The target is a flavin reductase-like domain-containing protein.

Target sequence: MPIGDKMKVDVEYLEFMWPMRHYLITCGDIAGESNIIALSFCMPVSKLPPLIACAIGRGSYSYKLITSTKEFVINVPTSGLKPEIYYCGLHSGHEVDKFKETGLTPKPARAVKAPIIDECVAHIECKLDHEIETGDKSLIIGEVIEAYADEVIVKRERKVEYAKGDFPRKVYGTRFKTS

Starting minibinder sequence: SVLAQLRELVAKVDQMPPEVDREIDFLFDYAAQTDDEETARIGGPEASDRFAQRFLNEMIGEYDYHKRQ

All structures and effects on binding reported here come from computation, not experiment.

For the binder mutation p.Leu6Phe, the predicted outcome is essentially no change in affinity. Leu6, in helix 1, rests against Pro83, Tyr86 and Tyr87 of a target helix. Phenylalanine keeps these contacts and reaches target Leu90, while binder Met59 loses target Tyr86. The site appears to accept a larger hydrophobic side chain without rewarding it, and the starting design remains the running best.

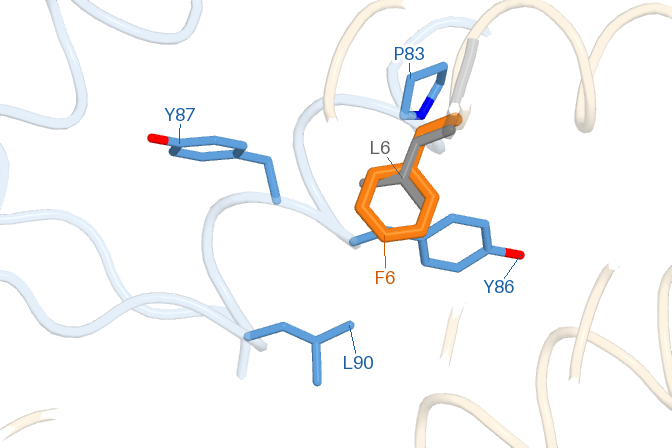
The p.Leu6Phe site, with the old side chain in gray, the new one in orange and target Pro83, Tyr86, Tyr87 and Leu90 in blue. The close-ups each come from a single predicted structure, whose polar contacts are dashed; the text goes by what most predictions agree on, which may be fewer bonds.

The p.Leu6Lys variant is predicted to bind far worse and is dropped. It cannot be placed reliably on the target, so its contacts are unknown. A likely cause is the cost of burying a charge where leucine meets the target's proline and tyrosine rings.

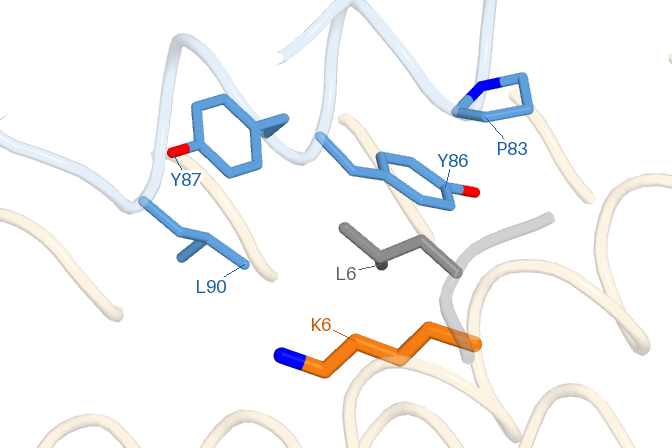
Mutation p.Leu6Lys beside target Pro83, Tyr86, Tyr87 and Leu90.

Variant p.Asp49Gly has a computed affinity similar to that of the running best. Asp49, in helix 3, hydrogen-bonds to target His91, whereas glycine makes no lasting contact. The binder shifts, losing its Asp21 salt bridge to target Lys82 but bringing its Ala31 against target Tyr86. The His91 bond seems dispensable, though removing it brings no advantage.

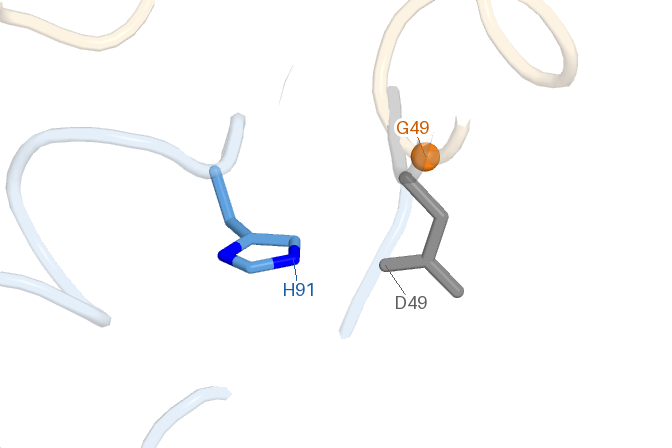
Mutation p.Asp49Gly beside target His91.

Under p.Asp29Glu, interaction with the target is expected to be largely unaffected. Asp29, in helix 2, touches target Trp18 and His22 and hydrogen-bonds to target Ser40. The longer glutamate loses His22 but keeps Trp18 and the Ser40 bond, suggesting that either acid can serve here.

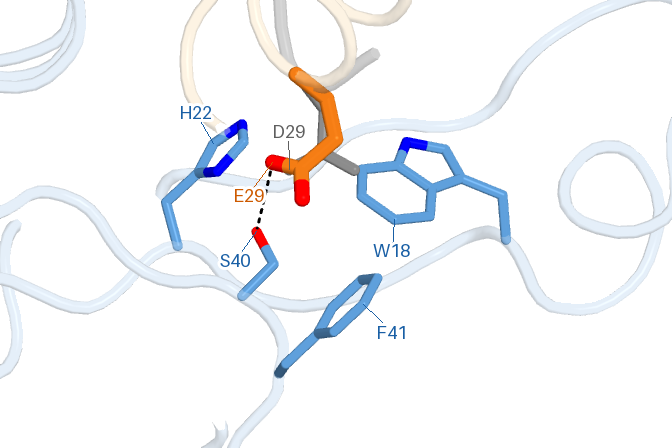
Mutation p.Asp29Glu with target Trp18, His22, Ser40 and Phe41.

For p.Leu6Arg, the predicted outcome is a large loss of affinity. Leucine's packing against target Pro83, Tyr86 and Tyr87 gives way to an uncertain binding arrangement. Since phenylalanine is tolerated and both lysine and arginine are costly, positive charge is a likelier problem at this position than size.

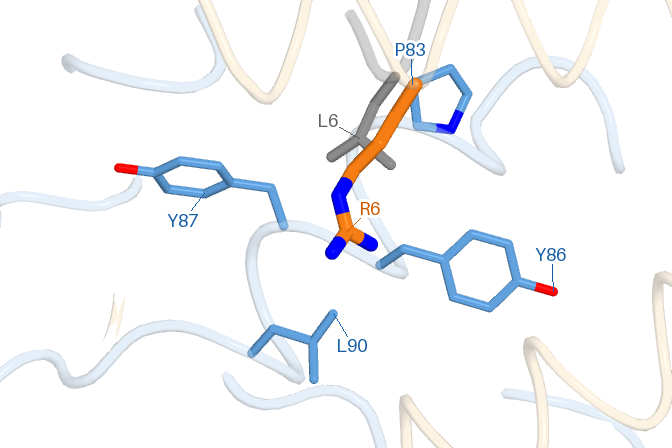
Mutation p.Leu6Arg with target Pro83, Tyr86, Tyr87 and Leu90.

The p.Val10Tyr variant is dropped, with weaker predicted binding. Val10 lies one turn beyond binder Leu6 and nestles against target Lys82, Pro83 and Tyr86. No dependable complex emerges with tyrosine, whose large ring may not fit the space that valine occupies.

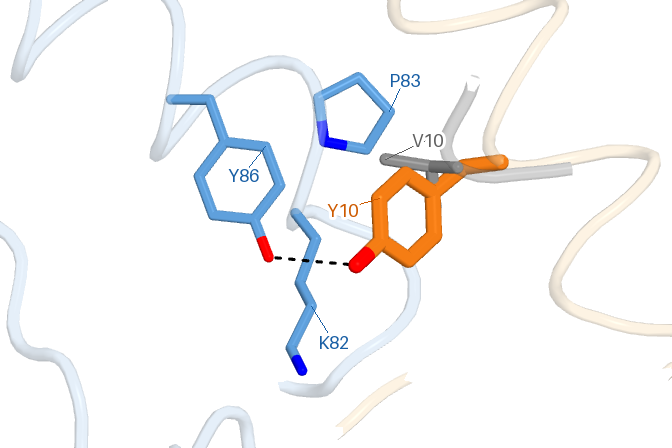
The p.Val10Tyr site with target Lys82, Pro83 and Tyr86.

Variant p.Gln33Asn roughly matches the running best in modelled affinity. Gln33, in helix 2, lies against target Phe41 and has a backbone hydrogen bond with target Lys137. The shorter asparagine instead bonds to the side chain and backbone of target Ser40 as the binder repositions. The new contacts apparently offset those lost.

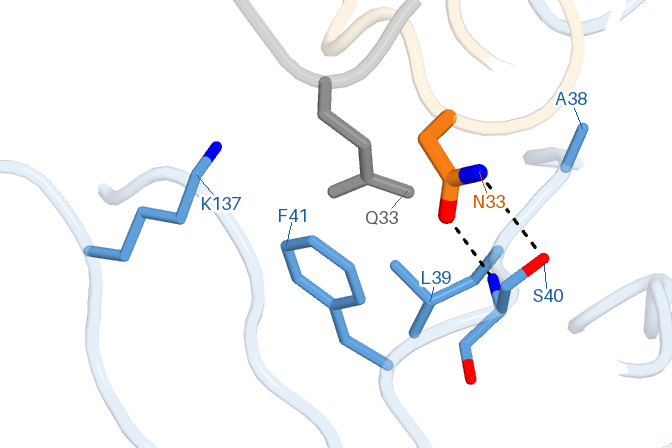
The p.Gln33Asn site with target Ser40, Phe41 and Lys137.

With p.Gly44Asn, interaction with the target is expected to stay about the same. Gly44, in the loop before helix 3, makes a backbone hydrogen bond to target Glu95, which asparagine only grazes. The binder moves and its Ile42 meets target His94, perhaps compensating.

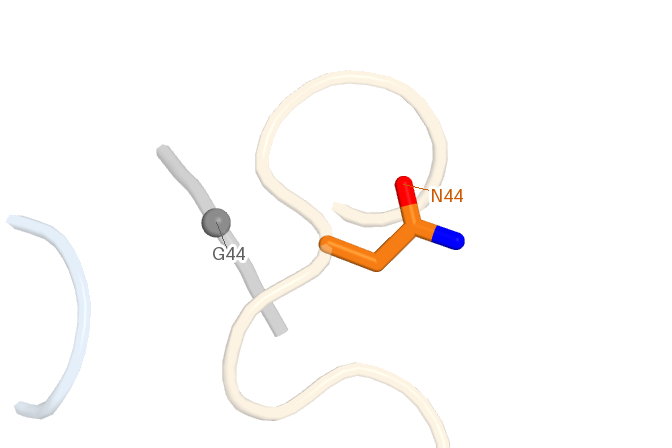
Mutation p.Gly44Asn, with the old binder overlaid on the new pose and no target residue near enough to draw.

For p.Gly43Asn, the prediction is no appreciable change in affinity. This loop glycine scarcely reaches target Glu95, while asparagine forms a backbone hydrogen bond to it. Binder Tyr30 meanwhile loses contact with target Glu12, which may cancel any benefit. Neither loop mutation is carried forward.

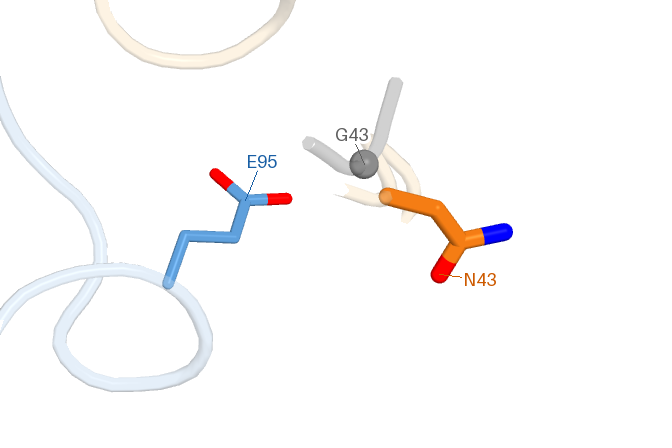
Mutation p.Gly43Asn beside target Glu95.

The p.Glu23Met variant binds worse in the model and is set aside. Glu23, in helix 2, both touches and hydrogen-bonds to target Tyr172. Methionine lacks the carboxylate, which plausibly suits a region that also holds target Arg169 and Lys170, but the variant's placement is too uncertain to confirm this.

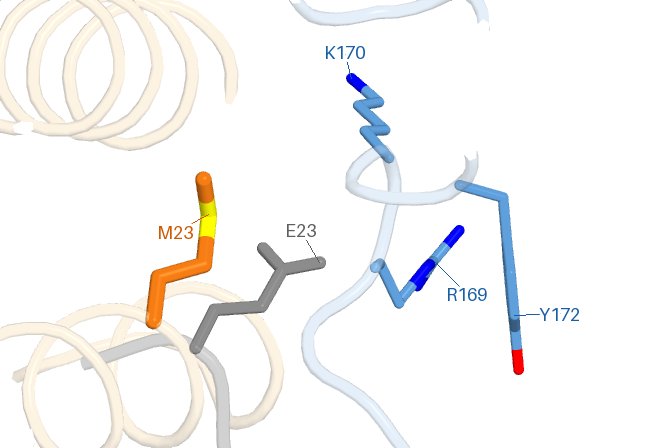
Mutation p.Glu23Met with target Arg169, Lys170 and Tyr172.

Variant p.Phe55Val has a higher computed affinity than the running best. Both side chains contact target Leu90 from helix 3. Elsewhere, binder Glu23 gains a salt bridge to target Arg169, and the hydrogen bond to target His22 passes from binder Asp25 to Asp29. The smaller hydrophobic residue may let the helices settle more favourably, although the local contact does not explain the gain. This variant becomes the running best.

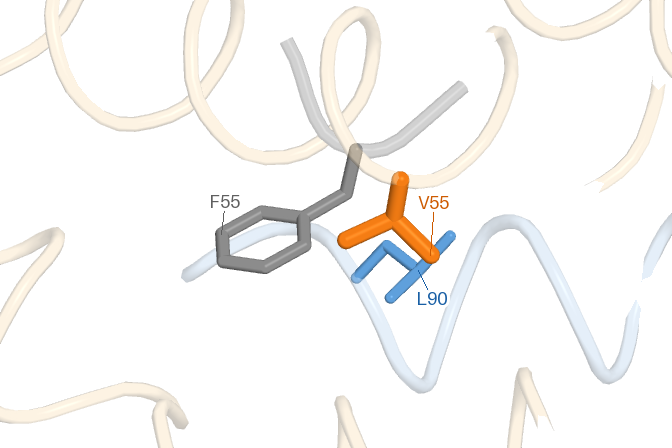
Mutation p.Phe55Val beside target Leu90.

Under p.Asp25Trp, added to the Val55 design, binding is expected to be little affected. Asp25, in helix 2, touches target Trp18 and hydrogen-bonds to target Tyr86. Tryptophan spreads across the target's Trp18, His22, Lys82, Ile85, Tyr86 and Ala163 to Gly165, but that hydrogen bond and the binder's Glu23 salt bridge disappear. Broader packing seems only to replace the polar interactions, and Asp25 stays.

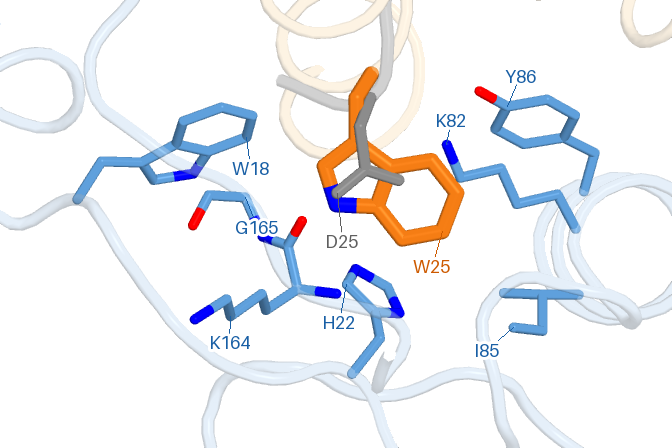
Mutation p.Asp25Trp among target Trp18, His22, Lys82, Ile85, Tyr86, Lys164 and Gly165.

For p.Leu3Ala, the predicted outcome is a loss of affinity. Leu3, in helix 1, spans target Pro83, Tyr87 and Thr102, whereas alanine reaches only Tyr87. Binder Leu6 also loses target Pro83, so leucine's bulk probably helps seat this end of the helix.

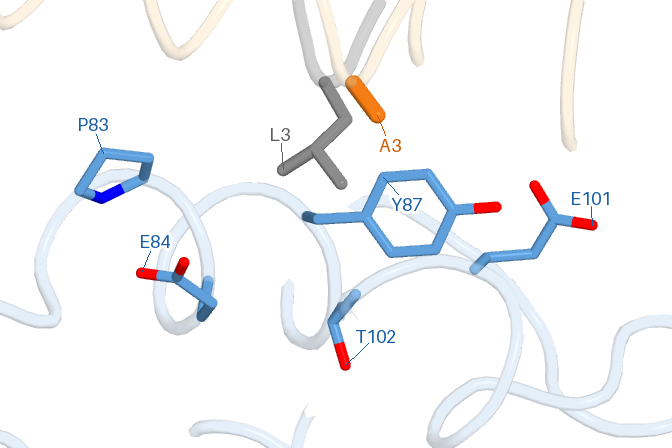
The p.Leu3Ala site with target Pro83, Tyr87 and Thr102.

The p.Phe28Asp variant is predicted to bind worse and is discarded. Phe28, in helix 2, fills a largely nonpolar patch formed by target His22, Ile85, Tyr86, Gly89 and Leu90. Aspartate merely brushes target Trp18 and Tyr86, and the displaced binder loses polar interactions at its Asp21 and Asp25. A small charged group appears unable to replace the ring's packing.

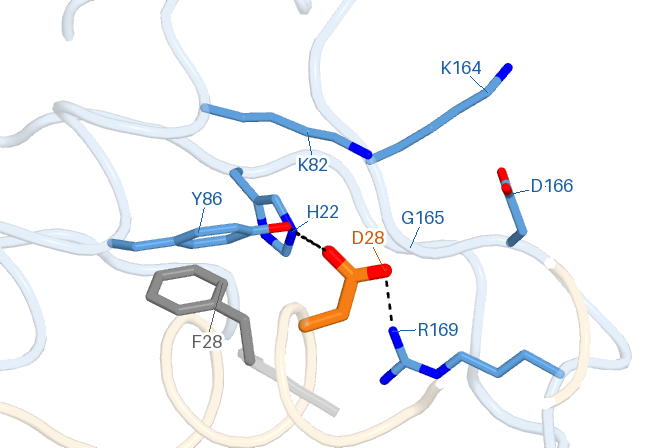
Mutation p.Phe28Asp with target residues including His22, Lys82, Tyr86 and Asp166.

Variant p.Glu23Trp has a lower modelled affinity than the running best. In the Val55 design, Glu23 lies against target Pro168 and pairs with target Arg169. Tryptophan instead meets target Lys170, Arg175 and Phe176, while helix 2 gives up contacts with target Leu14 and Trp18. As with methionine, a hydrophobic replacement may disturb how the binder sits. The lost salt bridge is unlikely to be the whole cause, since p.Asp25Trp loses it without a net penalty.

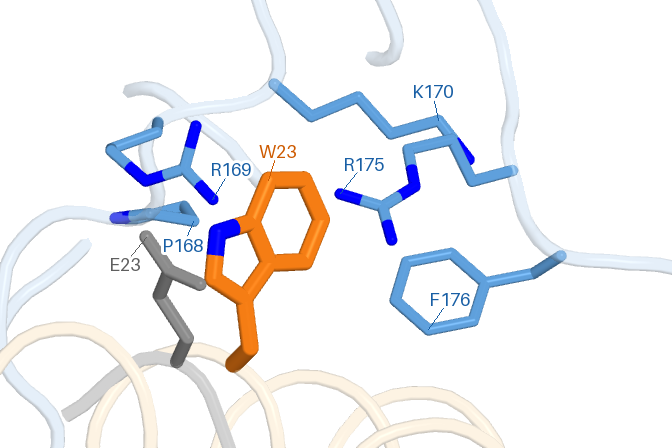
Mutation p.Glu23Trp with target Pro168, Arg169, Lys170, Arg175 and Phe176.

Under p.Asp35Gln, interaction with the target is expected to be strongly favoured. Asp35, late in helix 2, has no stable target partner, whereas the longer, neutral glutamine reaches target Leu90 and Ser92. Binder Asp36 gains a hydrogen bond to the backbone of target Ser60, binder Ala47 gains a backbone bond to target Glu95, and binder Ser48 meets target His91. These additions apparently outweigh the loss of the binder's Glu23 salt bridge, and the mutation is kept.

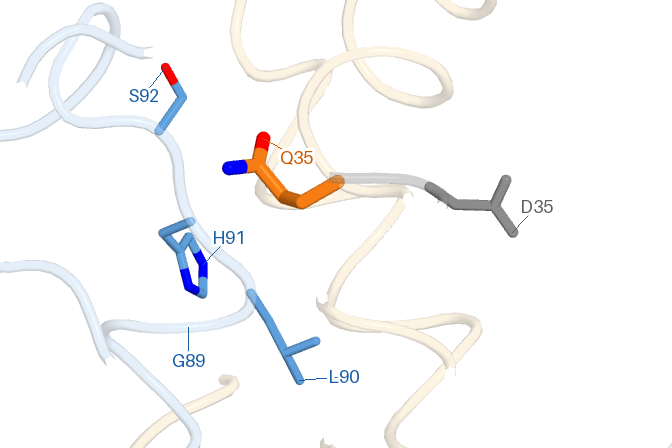
Mutation p.Asp35Gln with target Gly89, Leu90, His91 and Ser92, the old binder overlaid on the new pose.

The best design overall combines p.Phe55Val and p.Asp35Gln. Its interface is modelled with confidence, and its predicted binding is far better than that of the starting design.

Final sequence: SVLAQLRELVAKVDQMPPEVDREIDFLFDYAAQTQDEETARIGGPEASDRFAQRVLNEMIGEYDYHKRQ

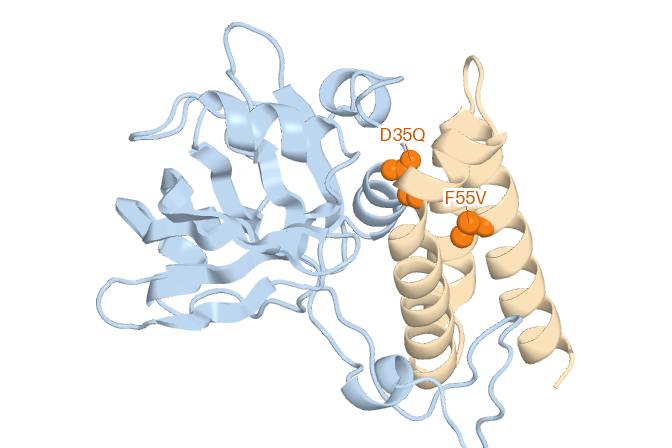
The final complex, with the target in pale blue, the binder in pale orange and the side chains from p.Asp35Gln and p.Phe55Val as orange spheres.

The predictions favour a binder that covers the target helix from Lys82 to Leu90 with hydrophobic side chains of suitable size. On the binder, this means leucine at position 3, leucine or phenylalanine at 6, compact valine at 10 and 55, and phenylalanine at 28. Glutamine at 35, which extends the interface to target Ser92, gives the largest predicted gain.

Around this core, the modelled binder pairs Arg7 and Asp21 with target Glu84 and Lys82, respectively, and either acid at position 29 bonds to target Ser40. Glutamate is preferred to methionine or tryptophan at binder position 23, although it has no steady contact in the final complex. Binder positions 25, 33, 43, 44 and 49 tolerate the replacements tried without benefiting, so extra contacts alone do not ensure a gain. The predictions argue most strongly against positive charge at binder position 6, and also against truncation at 3, a bulky ring at 10 and a small acid at 28.